Designing a minibinder against cyclic pyranopterin monophosphate synthase

The target is cyclic pyranopterin monophosphate synthase: MTQFTHLDSGGAARMVDVSDKEPTTRTAIASGVLRTTDEVVALLARDGLPKGDALATARIAGIMAAKRTWELVPLCHPISLSGVKVGLELGEREVRITATVRTTDRTGVEMEALTAVSVAGLTLHDMVKAIDPAASLDAVRVERKEGGKTGLWVRP

The starting binder has 63 residues: QPVELSPLDREIIEMIDDLVRRNPRLRAAFDAVKARLPDARAMSIPEGVYAIFREALRLLRRQ

This is the structural model for those sequences.
């Protein structure tokens, strides 16, 4: 039986399907919304909070948290992340939070993306709570994931 | 030889450095914590920076 997803240059018909054994690029996008007041949004837009740049601090916190998801979610294994981006967009009485996580591995990264959004949101809440103690972090969810055997999933 | 930083850790450290440079109170707190956290000096470079950053933010909160 010839095998045959790969040929080696050594002249043996050696068939380990390298694509089946190699880690694949995996990406996930998650989102969430910090609901707050127009006053808080205006202060965030001006970098007007007393403790400095809240948006930058929240972005860093979310990225750092994504790396430590396995410490928080017991069924997650440690994995190396090749990229984490956290976006914060100001809107009417809200901050929209997105996280995009990439790895080259054999497991998906949707939990890492959710963790980044959650911790960025918690960090924003903590920094604005003196002005708006009623802020809430809502609608934390996976928007998209791709890679691996199941391919692309996008939230309807 | 020093352990090379992952691209992600390098990016995070650059983000922390930029925020610290732009915020004089955070910079003062960062320098103060760096001077008194010997355990952070024994950590790997990315983990030491993260520990100092977290403690510096906590110090600012108490002010």

Every structure and outcome described here is a prediction, and none comes from a binding measurement.

The first design changes the binder from I to E at position 12 and R to D at position 61. I12, in helix 1, rests against target I63 and M64, while R61, in helix 3, forms a salt bridge with target D126 near K129. Computed binding goes down sharply. The new E12 pairs with target K67 and D61 with target K51, but these bridges probably cannot make up for losing the D126 pairing and putting a charge on a hydrophobic patch.

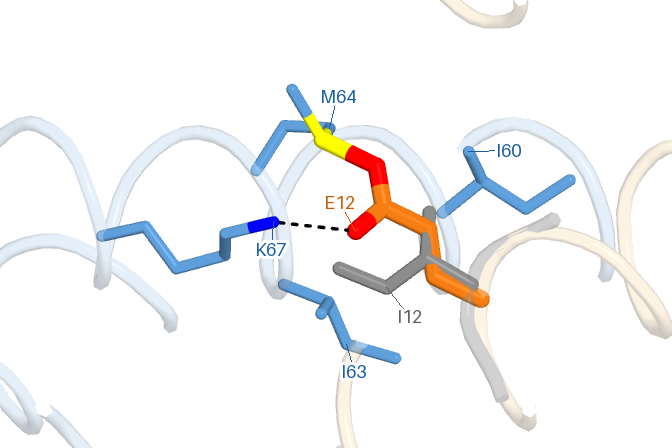
I to E at position 12, old side chain gray and new orange, with target I60, I63, M64 and K67 in blue. Only one of the repeated predictions is pictured each time, with dashes for its possible hydrogen bonds; the text goes by what most predictions agree on, which may be fewer bonds.

Again from the start, the next design makes I to T at position 12 and P to L at position 46. I12 touches target I63 and M64; P46 has no lasting contact. The modelled interaction gets stronger, and this becomes the parent sequence. T12 only grazes the patch, but L46 lies against target M64 and K67, and binder Y50 gains target I60 and R68. Leucine plausibly adds hydrophobic contact and steadies helix 3, though neither substitution is tested alone.

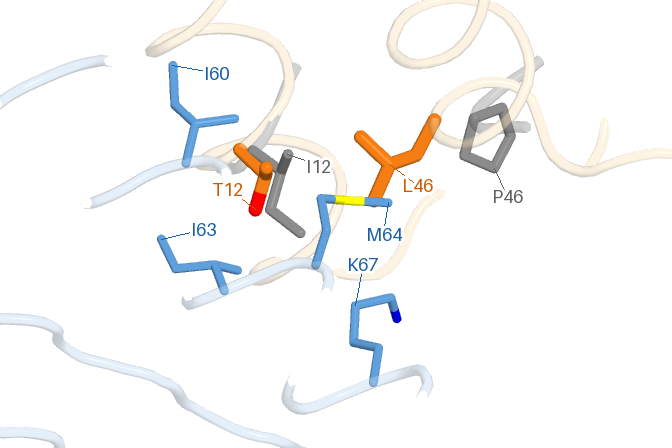
I to T at position 12 and P to L at position 46, with target I60, I63, M64 and K67.

R to H at position 25 comes with R to P at position 61. R25 has no regular partner here, while R61 bridges to target D126. The design comes out behind in the prediction. H25 stays unengaged, and P61 merely brushes target P50 and K51. Losing the bridge may be the cost, along with a lost pairing between binder E47 and target R68.

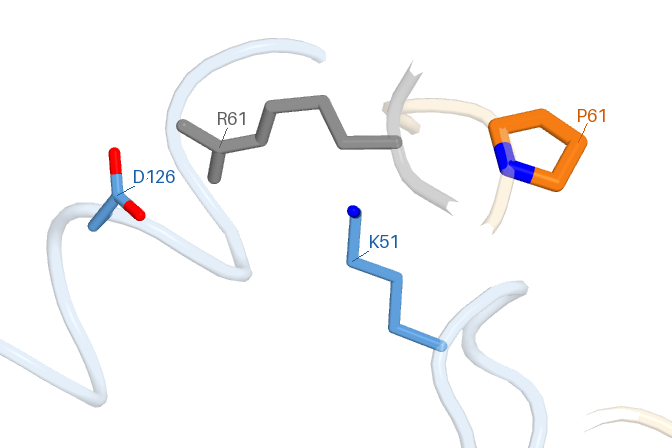
R to P at position 61, with target K51 and D126.

In helix 1, L to F at position 8 joins R to Q at position 22. L8 sits against target K67, L81 and V84, and R22 pairs with target D53. The result is inferior by the score. F8 additionally reaches target I63, S82 and G83, but Q22 loses contact. The broader packing may not repay the missing salt bridge, or the ring may itself fit poorly.

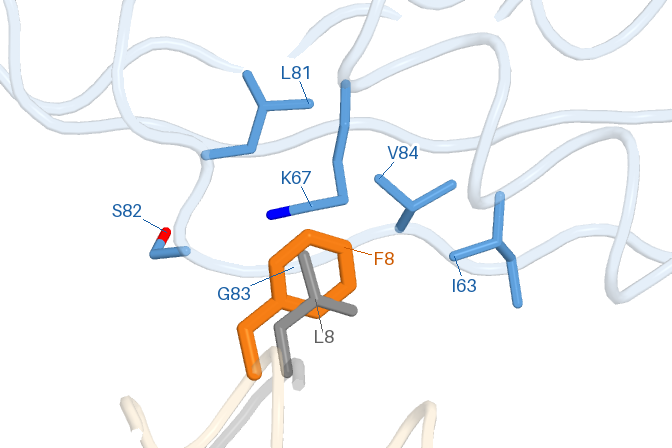
L to F at position 8, with target I63, K67 and L81 through V84.

Next come Y to V at position 50 and R to K at position 61. Y50 spans target I60, M64 and R68, and R61 pairs with target D126. The modelled interaction gets much weaker, and the binder cannot be placed reliably. Valine is probably too small to replace the ring, although the lysine may contribute.

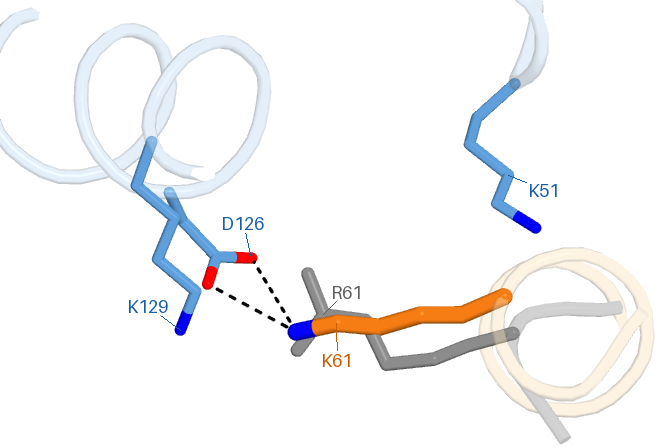
R to K at position 61, with target K51, D126 and K129.

Another design combines L to W at position 8 with L to S at position 60. L8 contacts target K67, L81 and V84, whereas L60 just skims target K51. Computed binding goes down steeply. W8 hydrogen-bonds to the backbone of target S82 and lies on S82 and G83, giving up leucine's contacts, while S60 has no steady partner. Tryptophan may be too bulky for the spot leucine fills.

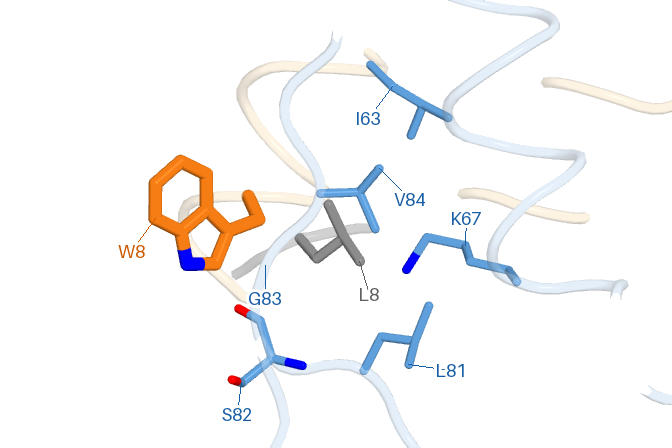
L to W at position 8, with target I63, K67 and L81 through V84.

Helix 3 then takes Y to F at position 50 and L to F at position 57. Y50 covers target I60, M64 and R68, and L57 lightly meets target T57. In the prediction this comes out far behind. F50 keeps the same neighbors, and F57 presses on target K51, T57 and M127. The contacts do not explain the loss; the missing hydroxyl or crowding by F57 could matter.

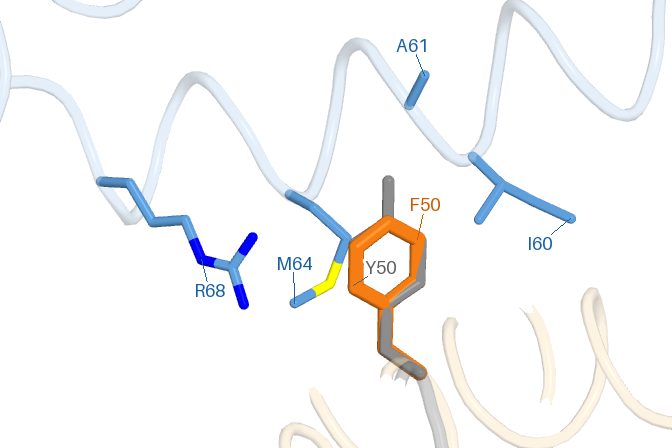
Y to F at position 50, with target I60, A61, M64 and R68.

Four substitutions arrive together: M to L at position 15, E to Q at position 47, F to H at position 53 and R to N at position 54. M15 lies across target R59, I60 and I63, F53 touches target I60, and E47 pairs with target R68, which R54 also approaches. The design is greatly inferior by the score, with no dependable bound arrangement. Disturbing the hydrophobic cover of target I60 while removing a salt bridge is a plausible cause.

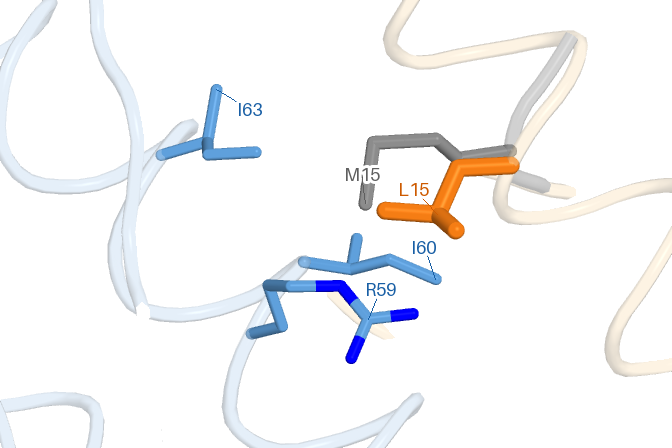
M to L at position 15, with target R59, I60 and I63.

Y to F at position 50 and L to F at position 57 return, now with L to M at position 60 and R to K at position 61. Y50 rests on target I60, M64 and R68, the leucines graze target T57 and K51, and R61 bridges to target D126. The modelled interaction gets far weaker. Both rings sit much as they did earlier, M60 and K61 touch target K51, and the bridge survives. The contacts offer no clear cause, though suspicion falls on the repeated phenylalanine pair.

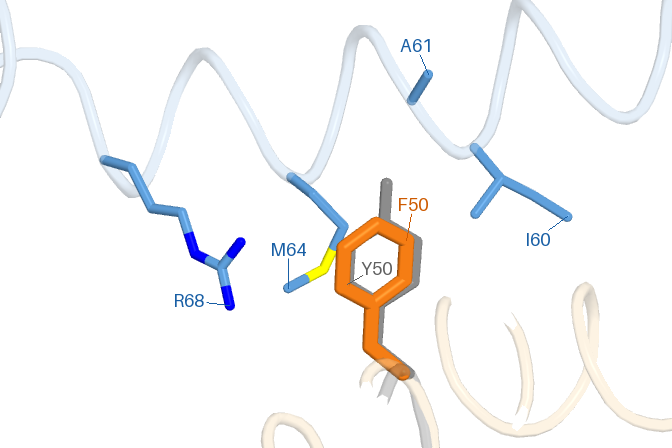
Y to F at position 50, beside target I60, A61, M64 and R68.

The next design makes Q to G at position 1, N to H at position 23, K to A at position 34 and I to P at position 45. Only N23, in a loop, reaches the target, faintly, at K51 and G52. Computed binding goes up, and all four substitutions enter the parent sequence. H23 settles against target G52 and D53, while the others remain out of contact. Histidine is the likeliest contributor, but effects on the binder's fold cannot be excluded.

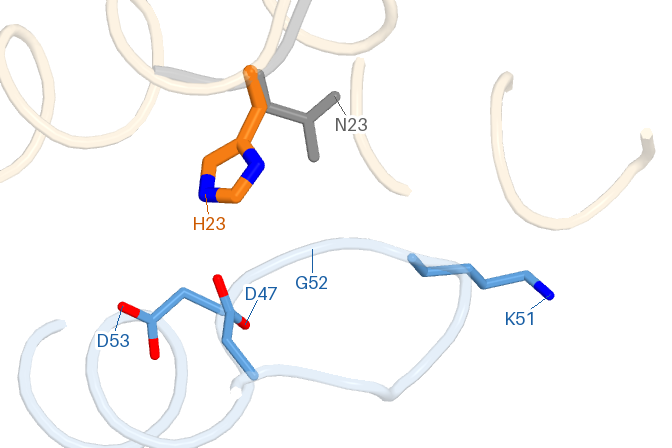
N to H at position 23, with target D47, K51, G52 and D53.

This parent sequence receives L to F at position 8, T to D at position 12, M to N at position 15 and E to S at position 47. L8 now touches target L81, G83 and V84, T12 and M15 flank target I63, and E47 pairs with target R68. The design falls far behind in the prediction and yields no trustworthy complex. Aspartate and asparagine probably suit the hydrophobic surface poorly, and serine cannot keep the salt bridge.

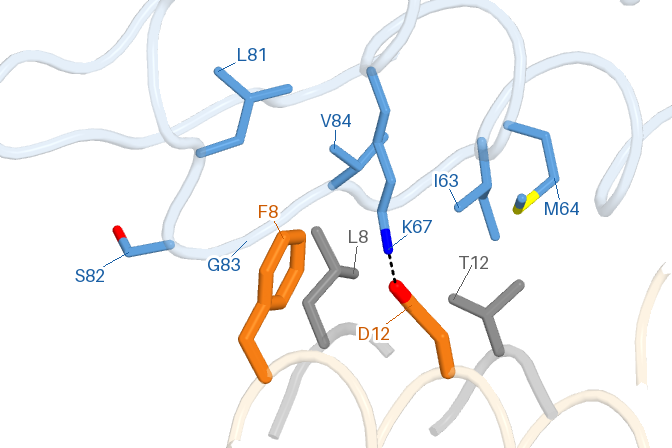
L to F at position 8 and T to D at position 12, with target I63, M64, K67 and L81 through V84.

D to Q at position 9 accompanies L to A at position 46, E to K at position 47 and L to E at position 57. D9 and E47 pair with target K67 and R68 respectively, L46 contacts target M64 and K67, and L57 skims target T57. Computed binding goes down heavily, leaving the binder's placement uncertain. Removing both acids and setting a lysine near two positive target residues likely hurts, as may shrinking L46.

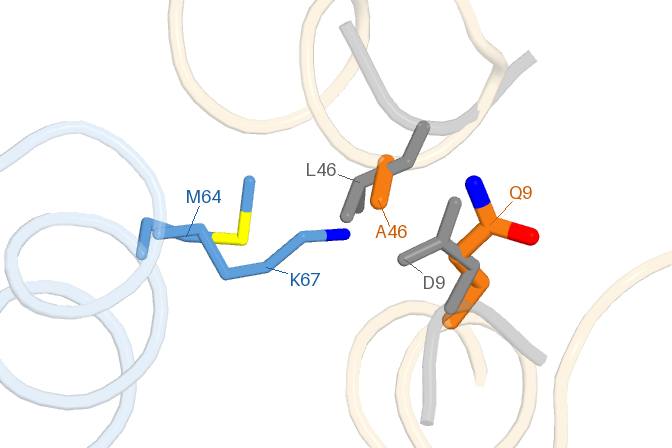
L to A at position 46 and D to Q at position 9, with target M64 and K67.

Then come V to G at position 3 and L to V at position 60. V3 has no steady contact, and L60 only brushes target K51. Computed binding is essentially unchanged, and the parent sequence stays. G3 remains free and V60 touches just as lightly, suggesting that neither position carries much of the interface.

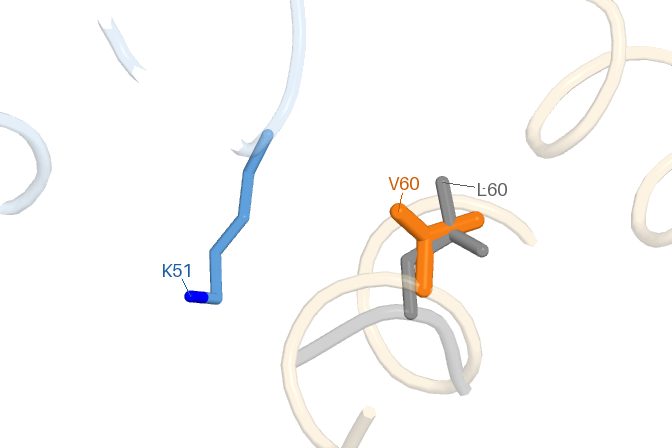
L to V at position 60, with target K51.

D to Y at position 9 is paired with R to E at position 54. D9 bridges to target K67, while R54 sits near the similarly charged target R68. The modelled interaction gets much weaker, and no convincing binding mode emerges. Glutamate might be expected to relieve repulsion, so losing D9 is the more obvious suspect, but the two effects are not separated.

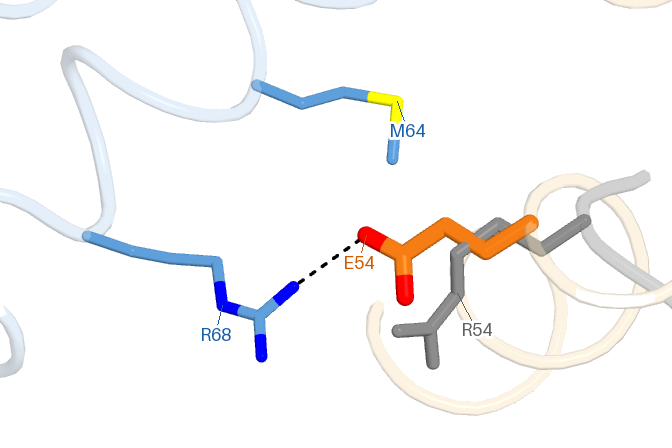
R to E at position 54, with target M64 and R68.

E to D at position 4 is tried with L to V at position 60. E4 has no regular partner, and L60 grazes target K51. The prediction comes out about level, so the parent sequence is retained. Neither new residue holds a contact, and binder L8 slips off target G83, which appears dispensable.

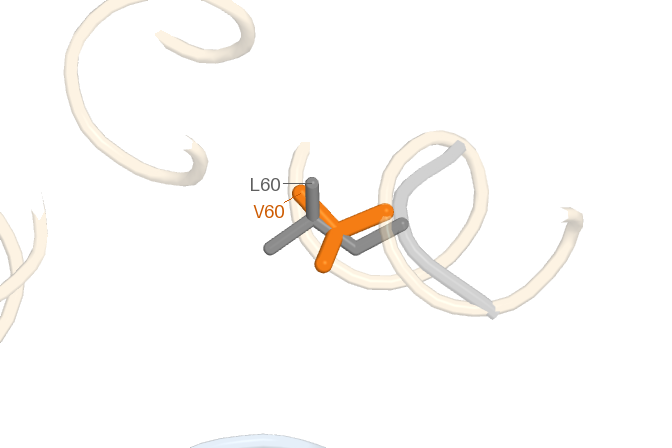
L to V at position 60, with no target residue near enough to draw.

Another design makes M to A at position 15, H to K at position 23, L to K at position 46 and E to M at position 47. M15 covers target R59, I60 and I63; H23 meets target G52 and D53; L46 touches target M64 and K67; and E47 pairs with target R68. By the score, it is far inferior. K23 adds a salt bridge to target D47, but A15 keeps only target I60, K46 and M47 disengage, and binder Y50 leaves target I60 and R68 to hydrogen-bond with K67. The central losses probably outweigh the new contacts.

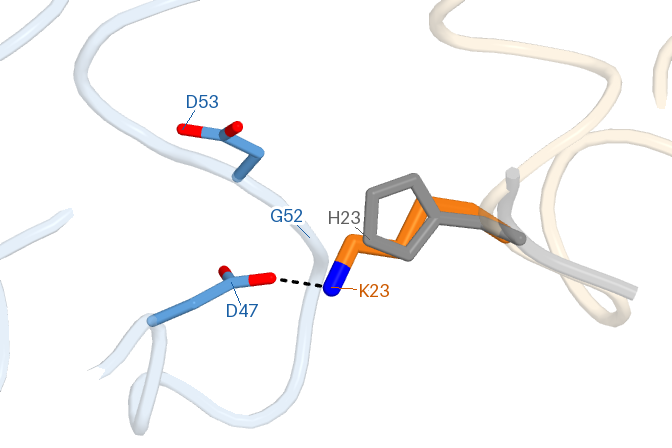
H to K at position 23, with target D47, G52 and D53.

The best design, superior to the start by the score, carries the new residues G1, T12, H23, A34, P45 and L46: GPVELSPLDRETIEMIDDLVRRHPRLRAAFDAVAARLPDARAMSPLEGVYAIFREALRLLRRQ

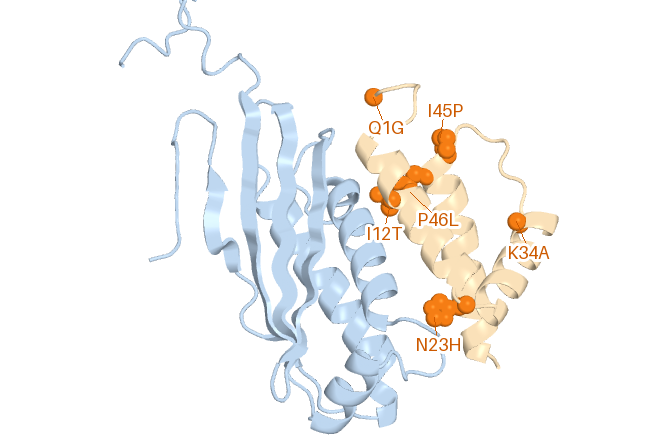
The whole final complex, target pale blue and binder pale orange, with side chains that differ from the start as orange spheres.

The predictions favor a binder that covers target I60, I63 and M64 with hydrophobic or aromatic side chains, here M15, I16, L46, Y50 and F53, and sets a leucine at position 8 beside target L81 and V84. Around that center they favor complementary charges: binder D9 and E47 facing target K67 and R68, and binder R22 and R61 facing target D53 and D126. Threonine is acceptable at position 12, histidine appears useful at 23, and valine is tolerated at 60.

Because the substitutions come in groups, the cautions are inferences. The predictions favor avoiding acids at position 12, large rings at 8, small or polar residues at 15 and 46, valine at 50, and phenylalanines at both 50 and 57. They also favor keeping the established salt bridges over trading them for new contacts at the edge.